# Fitting an antibody to the strands and loops of a FeoA-like protein

A protein surface that mixes greasy side chains, charged groups and exposed backbone poses an awkward chemical problem. A binder has to cover the nonpolar patches while finding partners for the polar groups it pulls away from water. The target here, a bacterial ferrous iron transporter FeoA-like domain-containing protein, presented such a surface to an antibody Fv.

All structures and binding effects below were model predictions, and experiments might tell a different story.

The target sequence: MKRGLLPLTMVVPGKEVILVSITGGRGLRVRLTDMGLSEGMKLKVIHSHRRGPCIILVGGTRLILGYGMAQKILVRETITSGEDQQ

The starting antibody: VH: EVQLVESGGGLVQPGGSLRLSCAASGFTFSSVSMNWVRQAPGKGLEWVSWIYYDGSDKYYADSVKGRFTISRDNAKNSLSLQMNSLRDEDTAVYYCARELFERIYSFIDVWGQGTTVTVSS VL: DIQMTQSPSSVSASVGDRVTITCRASQGILKFLAWYQQKPGKAPKFLIYAASRLQSGVPSRFSGSGSGTDFTLTISSLQPEDFATYYCLQTLSFPYTFGGGTKVEIK

Folding the sequences together gives this model.
């Protein structure tokens, strides 16, 4: 996957993703950064339902993100060997 | 009824290996995460390892990291713990434990009866 | 790692007494705290999740409270069958960690 970006809320549970950007206002960016989220981090989505909370693992810690917060986190899915063929 | 039945415990010498198994029934095994928890004689509970419902992620206590491997076979409804390079301090009752998710919280809700591992010269 | 400090380590009490057991987390765990009861020779029994939510079938004399770092399990009127060791468990962050346990003895 080259540059497919999607909101965290659209990631299928079980997928590993890389955090690309946090959109929204400065208050939200500061809050997410204080929770330990920053650009370039790998994270795993362990629970996500549309319009419900999104639960992610970051370095072995669960973070609980409300739907609105999770919508403003853009990620890319990590690519398996099939598409990247090295 | 929900059941977890551990097996594979026994007496083993230091440096030896042992494989524990846990047979699950009465629930959809492939939809829940699983844990191993141990208890040394006369001591408290110590978490050992966790595995995600599809097996794609695993975590270990520092005391066992690099020596123990958790795995699951969702087609057979079984959880396993491969224990290598065993030490005296690994002597314990080992429990297989189911993890549930309610609202936003994960927690252990069902425990097996335990299987005893004794590491002794 | 998150350390769970459980106190007291033991308590002797009479039937009908109110017993309070505490767990303190070394850092905030929200309400990712569960309580377990264990009788000698038996597997632990699940009592409470999310700090305060009782499992079905647990007697109403058991209650839990707290959020963040300070948590309490209370038995409002101790019964003979409540003789056991009680453990808290945090599940916010790996490694999961138990408290050291509180042994409750009935006089």
């Amino acid at each position: 996957m080259k540059r497919g970006l999607l909101p965290l809320t659209m990631v299928v549970p079980g997928k590993e993703v890389i955090l690309v950007s946090i959109t929204g206002g400065r208050g939200l960016r500061v809050r997410l950064t204080d929770m330990g989220l920053s650009e370039g981090m790998k994270l795993k989505v362990i629970h996500s339902h549309r319009r419900g909370p999104c639960i992610i693992l970051v370095g072995g810690t669960r973070l609980i993100l409300g739907y609105g917060m999770a919508q403003k986190i853009l990620v890319r899915e990590t690519i398996t060997s099939g598409e990247d063929q090295q | 009824e929900v059941q977890l039945v551990e097996s594979g415990g026994g007496l083993v010498q230091p440096g030896g290996s042992l494989r524990l198994s846990c047979a699950a029934s009465g629930f959809t095994f492939s939809s829940v995460s699983m844990n191993w928890v141990r208890q040394a004689p006369g001591k408290g509970l110590e978490w050992v390892s966790w595995i995600y419902y599809d097996g794609s992620d695993k975590y270990y206590a520092d005391s066992v990291k690099g020596r123990f491997t958790i795995s699951r076979d969702n087609a057979k409804n079984s959880l396993s713990l491969q224990m290598n390079s065993l030490r005296d301090e690994d002597t314990a009752v080992y429990y297989c434990a189911r993890e549930l998710f309610e609202r936003i919280y994960s927690f252990i809700d069902v425990w097996g009866q335990g299987t005893t591992v004794t590491v002794s010269s | 790692d998150i350390q769970m400090t459980q106190s007291p380590s033991s308590v002797s009490a009479s039937v009908g007494d109110r017993v309070t057991i505490t767990c303190r987390a070394s850092q905030g765990i929200l309400k990712f705290l569960a309580w377990y009861q264990q009788k000698p020779g038996k597997a632990p029994k699940f009592l409470i999740y999310a700090a305060s939510r009782l499992q079905s079938g647990v007697p109403s004399r058991f209650s839990g409270s707290g959020s963040g770092t300070d948590f309490t399990l209370t038995i409002s009127s101790l019964q003979p069958e409540d003789f056991a060791t009680y453990y808290c468990l945090q599940t916010l962050s790996f490694p999961y960690t138990f408290g050291g346990g509180t042994k409750v003895e009935i006089k």

HC and LC mark the antibody's heavy and light chains, numbered sequentially along each chain rather than by an antibody convention. In the starting complex, HC CDR2 lay against target G14, K44 and I46, while HC CDR3 covered target H47, P53, I55 and I64. LC CDR3 followed the target backbone from G60 to R62, and HC E99 formed a salt bridge with that arginine. A script chose the mutations, applying each trial to the current lead, the best design up to that point.

## HC CDR2 and the LC CDR3 backbone

Trial 1 made HC D57W, replacing a CDR2 aspartate that rested against target K44. Swapped into the starting design, the mutation boosted predicted binding, and the variant became the current lead. The tryptophan hydrogen-bonded to target E16 and spread across L43, K44, L57 and Q85. Its broad ring may have helped, as may the removal of a negative charge near E16.

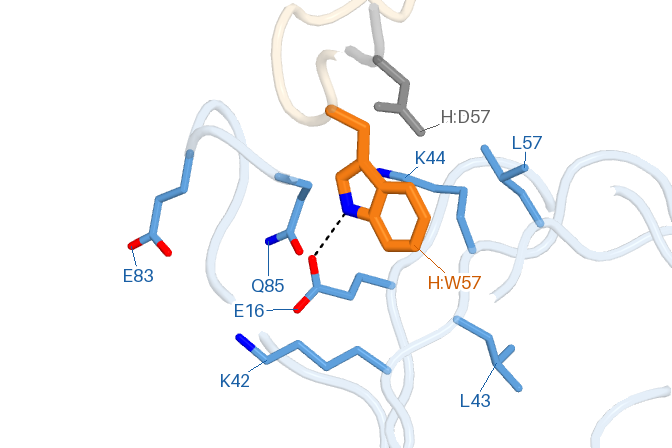
HC D57W, with the old side chain in gray, the new one in orange, and target residues including E16, K44 and L57 in blue. The close-ups each come from a single predicted structure, whose polar contacts are dashed; the discussion ignores those that don't recur across predictions.

Trial 2 exchanged that tryptophan through HC W57S and added LC L92H, at a leucine that touched target R62 and bonded to it backbone to backbone. Of the two designs, lead and variant, neither was clearly the better predicted binder, so the lead stayed. The serine touched only target K44 and the histidine kept the backbone bond, while HC Y52 and Y53 gained hydrogen bonds to the target backbone. Those may have offset the lost packing, or shedding the aspartate may have mattered more than gaining the ring.

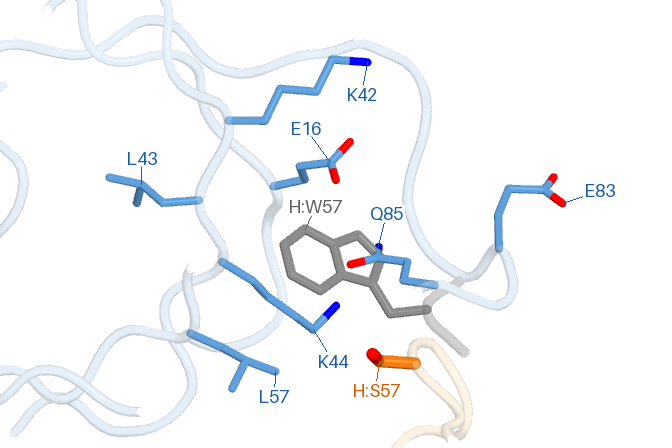
HC W57S beside target E16, K44 and L57.

Trial 3 tested LC S93N, at a CDR3 serine that hydrogen-bonded to target T61 and the backbone of G60. The mutation sharply weakened predicted binding and was dropped. The variant could not be placed reliably on the target, leaving no new contacts to inspect. Asparagine might have disturbed the local loop shape, but the cause remained unclear.

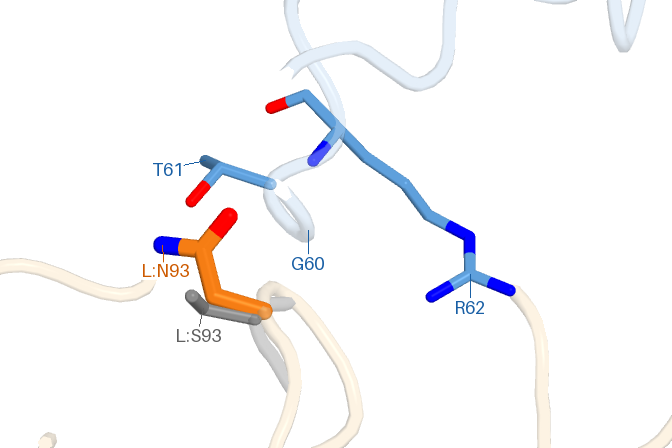
LC S93N overlaid on the lead's pose, near target G60, T61 and R62.

Trial 4 combined HC Y59N with LC L92Q. The tyrosine had hydrogen-bonded to the backbone of target G60 and touched Q86, while the leucine lay along target R62. Once these mutations were made, the modelled interaction was severely undermined, and the lead was kept. No dependable arrangement of the complex emerged. Asparagine probably lacked the tyrosine's reach, although the damage could not be assigned to either mutation alone.

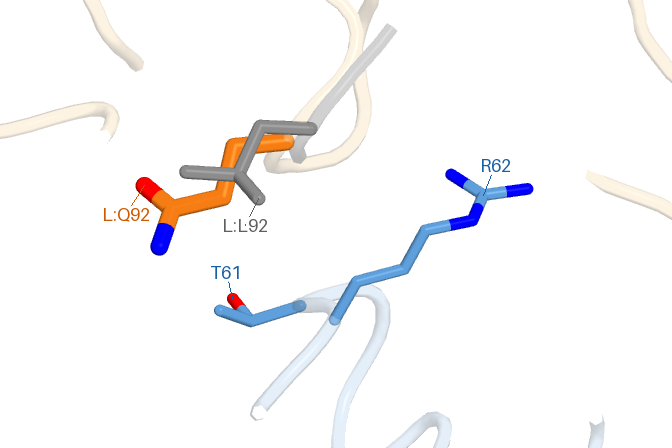
LC L92Q next to target T61 and R62.

## HC CDR3 and the nonpolar patch

Trial 5 paired HC F101M with LC L92D. The phenylalanine covered target I46, H47 and I55, and the leucine again offered its contact with target R62. My read of the prediction was a large probable loss in affinity, and the pair was discarded. With no trustworthy structure of the complex, losing an aromatic ring and adding a carboxylate at the interface both remained possible causes.

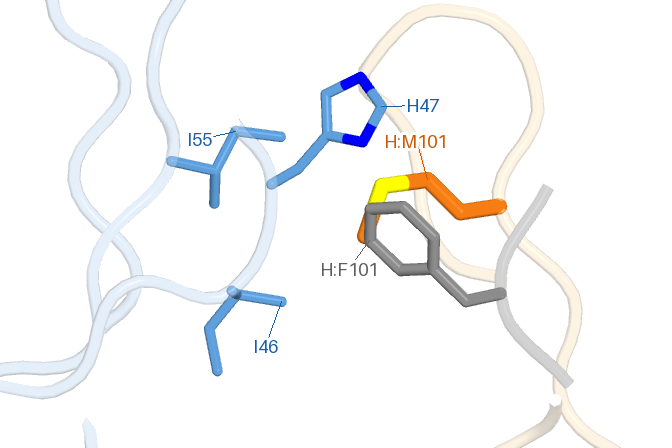
HC F101M with target I46, H47 and I55.

Trial 6 made HC I104L, at a CDR3 isoleucine that leaned on target I55. The prediction was that binding would probably improve with this mutation, and it joined the current lead. The leucine reached target P53 as well as I55, and LC L92 picked up contact with target T61. Leucine and isoleucine differ in where they branch, so the gain likely came from a better fit to the nonpolar patch.

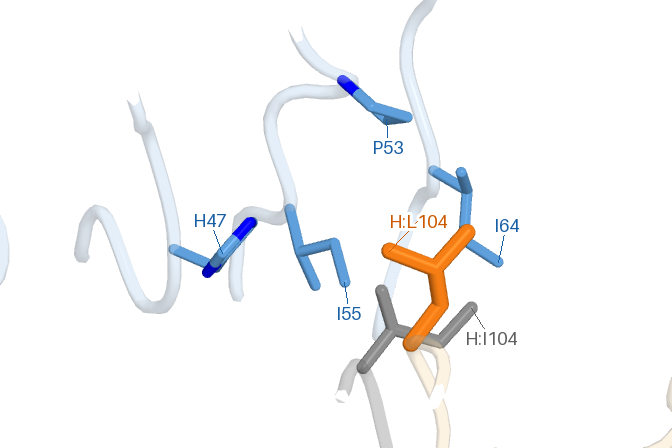
HC I104L among target H47, P53, I55 and I64.

## The CDR2 rim and the surroundings of target R62

Trial 7 brought together HC Y53E and LC L92T. The tyrosine only grazed target P13 and G14, whereas the leucine lay against target T61 and R62. Swapped into the current lead, the pair did not appreciably alter computed binding and was not retained. The glutamate found no lasting partner, the threonine preserved the backbone bond to target R62, and LC L30 gained contact with target I64. A peripheral tyrosine and a bond made through the backbone plausibly left room for these substitutions.

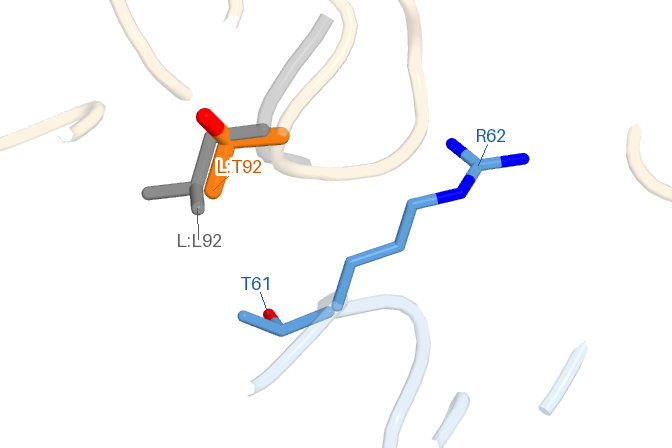
LC L92T alongside target T61 and R62.

Trial 8 introduced HC W57N and LC Y96D. The tryptophan spanned target E16, L43, K44 and L57, and the tyrosine both pressed against and hydrogen-bonded to target R62. With both mutations in place, the predicted interaction was badly undermined, and neither was kept. The variant had no reliable placement. Shrinking aromatic residues in separate parts of the interface probably removed too much support, though their shares could not be separated.

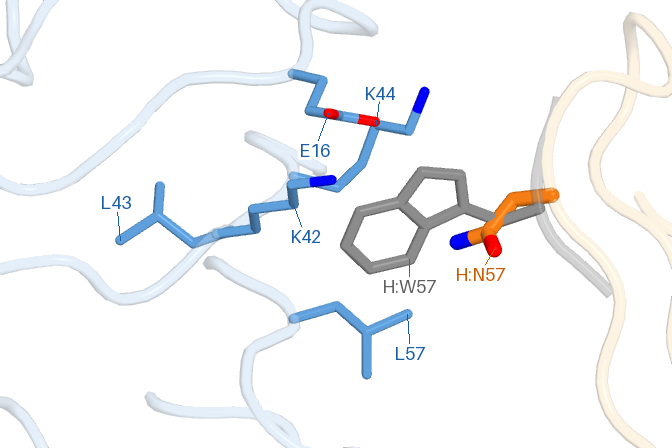
HC W57N superimposed on the lead's pose, with target E16, K44 and L57.

Trial 9 tested HC S106N, at a CDR3 serine that hydrogen-bonded to target R62. Between the variant and the current lead, the prediction favored neither, and serine stayed. The asparagine rested against R62 without the hydrogen bond, suggesting that this bond added little for an arginine with other partners.

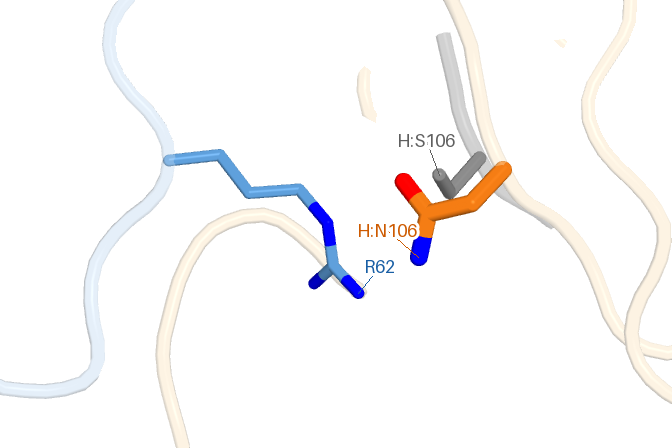
HC S106N beside target R62.

Trial 10 made HC W57R, replacing the ring that bonded to target E16 and lay over K44. The mutation greatly weakened modelled binding and was set aside. No convincing bound structure was found. Although arginine might have paired with target E16, it would also have brought positive charge close to K44. Together with the starting aspartate, this suggested that a spot flanked by opposite charges suited a neutral residue better.

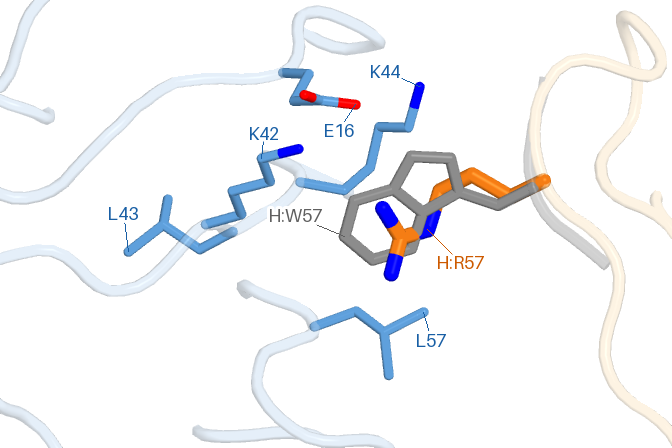
HC W57R laid over the lead's pose, near target E16, K42 and K44.

## Across the heavy and light loops

Trial 11 combined HC D54L with HC F101M. The CDR2 aspartate brushed target G14, and the CDR3 phenylalanine sat on target H47 and I55. Once the pair was introduced, the predicted interaction was strengthened, and both mutations entered the current lead.

The methionine kept the phenylalanine's partners, and the leucine only skimmed target P13 and G14. Nearby, HC Y52 gained hydrogen bonds to the backbone of target G14 and I46, while it and HC S56 let go of target K44. A resettling of CDR2 may have explained the gain, but neither mutation could take sole credit. The result also shifted suspicion for trial 5 toward LC L92D, albeit in a different background.

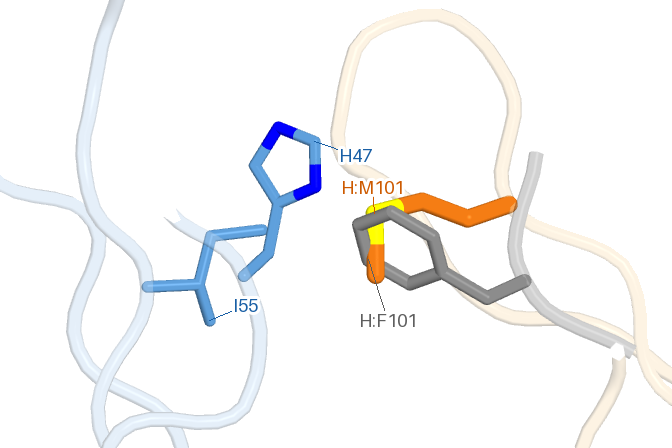
HC F101M against target H47 and I55.

Trial 12 paired HC S106R with LC Y96H. The serine now made only glancing contact with target R62, while the tyrosine still held it through packing and a hydrogen bond. I read the computed result as a probable steep loss in affinity, and the lead stood. The complex could not be modelled with confidence. Repulsion between arginines and loss of the tyrosine's reach were both plausible explanations.

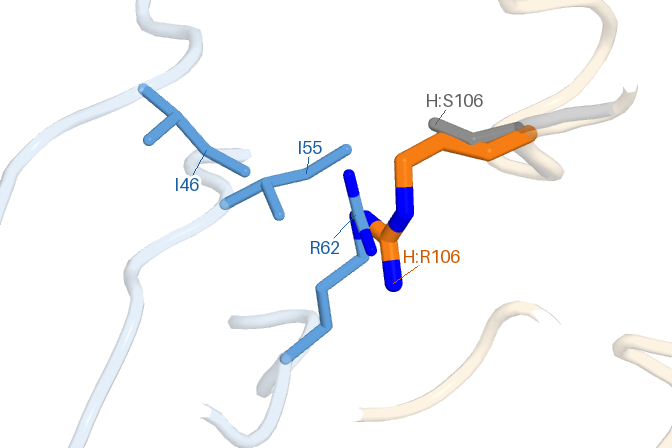
HC S106R placed on the lead's pose, with target I46, I55 and R62.

Trial 13 made LC Q55N, at a CDR2 position with no persistent target contact. If this mutation were made, the prediction indicated, binding would probably be untouched, and it was not adopted. The asparagine also stayed clear of the target, which likely explained the indifference.

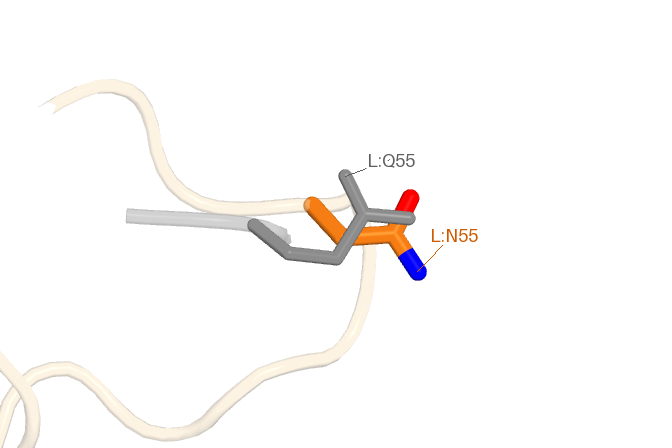
LC Q55N, with no target residue near enough to be drawn.

Trial 14 joined HC W50E to LC F94Y. The tryptophan lightly touched target R62, and the phenylalanine covered target L57 and G60 while bonding to G60 backbone to backbone. Put into the current lead, the pair impaired predicted binding and was rejected. The tyrosine kept those contacts and added a hydrogen bond to target R62, which the glutamate scarcely reached. Meanwhile, HC Y52 lost its bond to target I46, and HC Y59 its packing against target G60. The tryptophan may have braced CDR2, though neither mutation was tested alone.

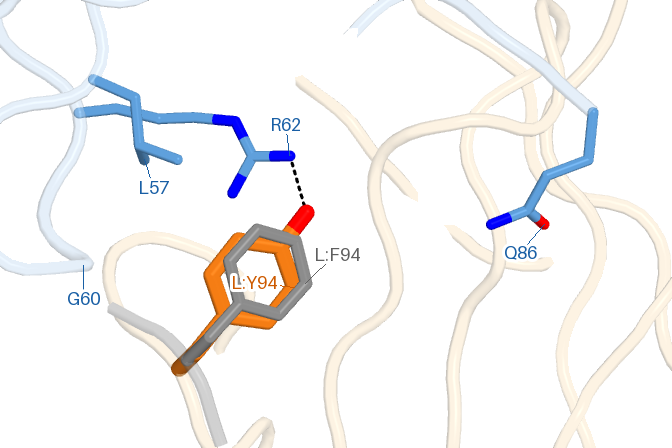
LC F94Y among target L57, G60, R62 and Q86.

## Side chains along the target backbone

Trial 15 tested LC S93R, at the serine that hydrogen-bonded to target G60 and T61. Neither variant nor lead emerged as the better predicted binder, so the lead remained. The arginine lay against T61 without the serine's hydrogen bonds. Neither those bonds nor small size therefore seemed essential, and the contacts did not explain why asparagine had fared so poorly here.

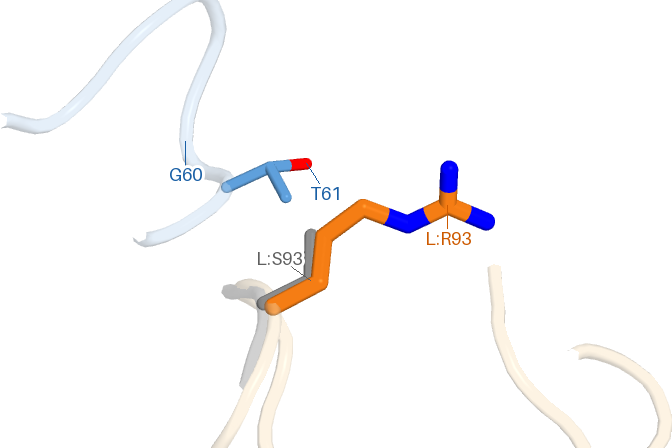
LC S93R near target G60 and T61.

Trial 16 made LC F94T, replacing the ring over target L57 and G60. The mutation weakened computed binding and was not carried forward. Threonine retained the backbone bond to G60 but lost the packing, and neighboring LC L92 and S93 also gave up contacts. The backbone bond apparently could not stand in for a broad side chain over the target's leucine.

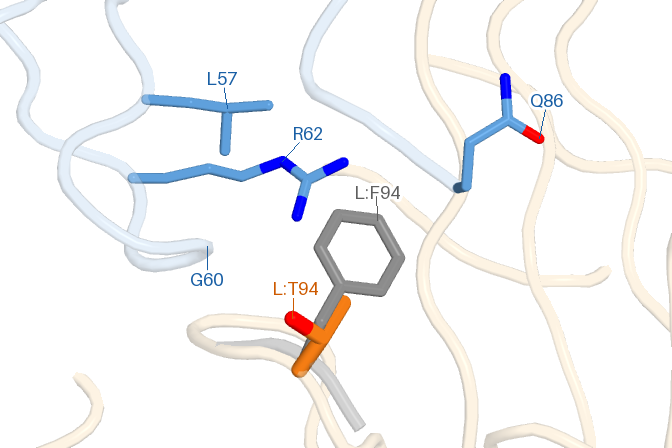
LC F94T with target L57, G60 and R62.

Trial 17 introduced LC L92Y, where leucine touched target T61 and R62. After the swap, the modelled interaction was preserved at about the lead's level, and leucine was kept. The tyrosine maintained contact with T61 and the backbone bond to R62. As with histidine and threonine, that bond seemed to matter more than the exact side chain, although the poorly performing pairs containing glutamine and aspartate left room for limits.

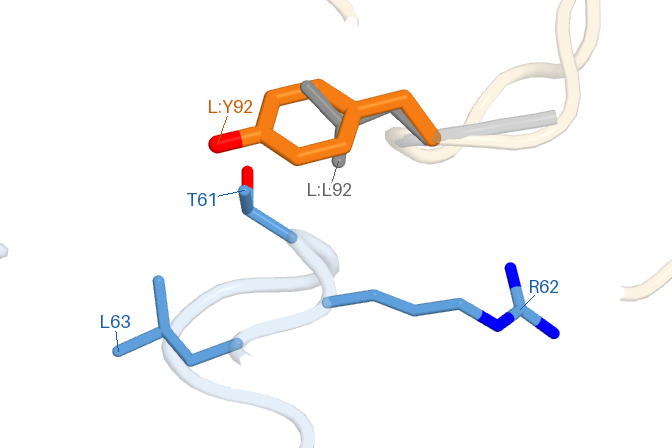
LC L92Y beside target T61, R62 and L63.

Trial 18 tested HC Y52L, at a CDR2 tyrosine that nestled against target G14 and I46 and hydrogen-bonded to their backbone. With this mutation, binding was predicted to be probably compromised, so tyrosine stayed. The leucine hardly reached target G14, and HC W57 lost contact with target I46. Shorter and lacking a hydroxyl, leucine presumably could not bridge these stretches of backbone.

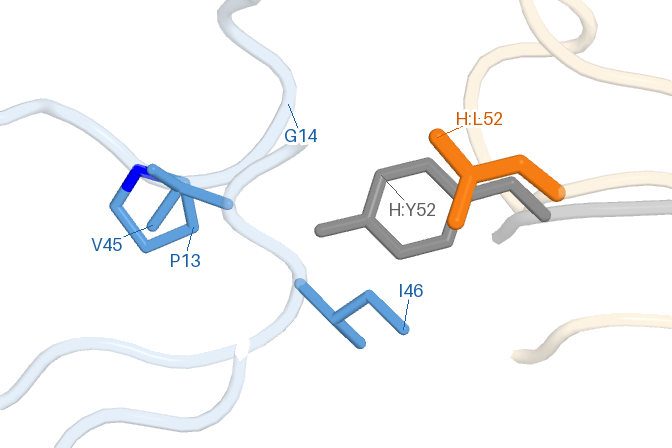
HC Y52L near target P13, G14, V45 and I46.

## The whole interface

The best design was the lead established in trial 11, carrying HC D54L, D57W, F101M and I104L with an unchanged LC. It was predicted to bind far better than the start, and its interface was modelled with confidence.

Its sequence: VH: EVQLVESGGGLVQPGGSLRLSCAASGFTFSSVSMNWVRQAPGKGLEWVSWIYYLGSWKYYADSVKGRFTISRDNAKNSLSLQMNSLRDEDTAVYYCARELMERLYSFIDVWGQGTTVTVSS VL: DIQMTQSPSSVSASVGDRVTITCRASQGILKFLAWYQQKPGKAPKFLIYAASRLQSGVPSRFSGSGSGTDFTLTISSLQPEDFATYYCLQTLSFPYTFGGGTKVEIK

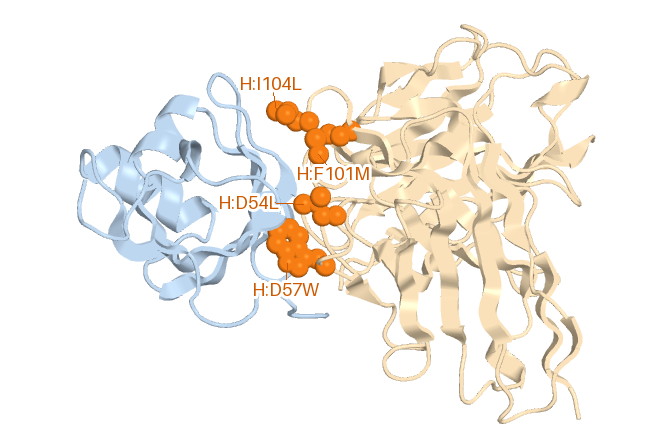
The final complex, with the target in pale blue, the antibody in pale orange, and side chains that differ from the start as orange spheres.

In HC CDR2, the predictions favored neutral aromatic residues. HC Y52 bridged the backbone of target G14 and I46, HC W57 ended up over target G14, K15 and K44 through I46, and HC Y59 bonded to target K44 while covering L57 and G60. The patch around target I55 suited nonpolar side chains, with leucine at HC 104 and methionine or phenylalanine at HC 101.

Around target R62, the favored arrangement kept the salt bridge from HC E99 and the rings of LC F32 and Y96, although none was tested alone. It also kept backbone bonds from LC CDR3 to target G60 and R62, with an aromatic at LC 94 over target L57. LC 92 and 93 accepted some variety. The predictions argued against charge at HC 57, asparagine at LC 93, and trading the rings at HC 52 or LC 94 for smaller side chains. Paired mutations gave a more tentative warning against disturbing HC W50, HC Y59 or LC Y96, and against placing another positive charge beside target R62.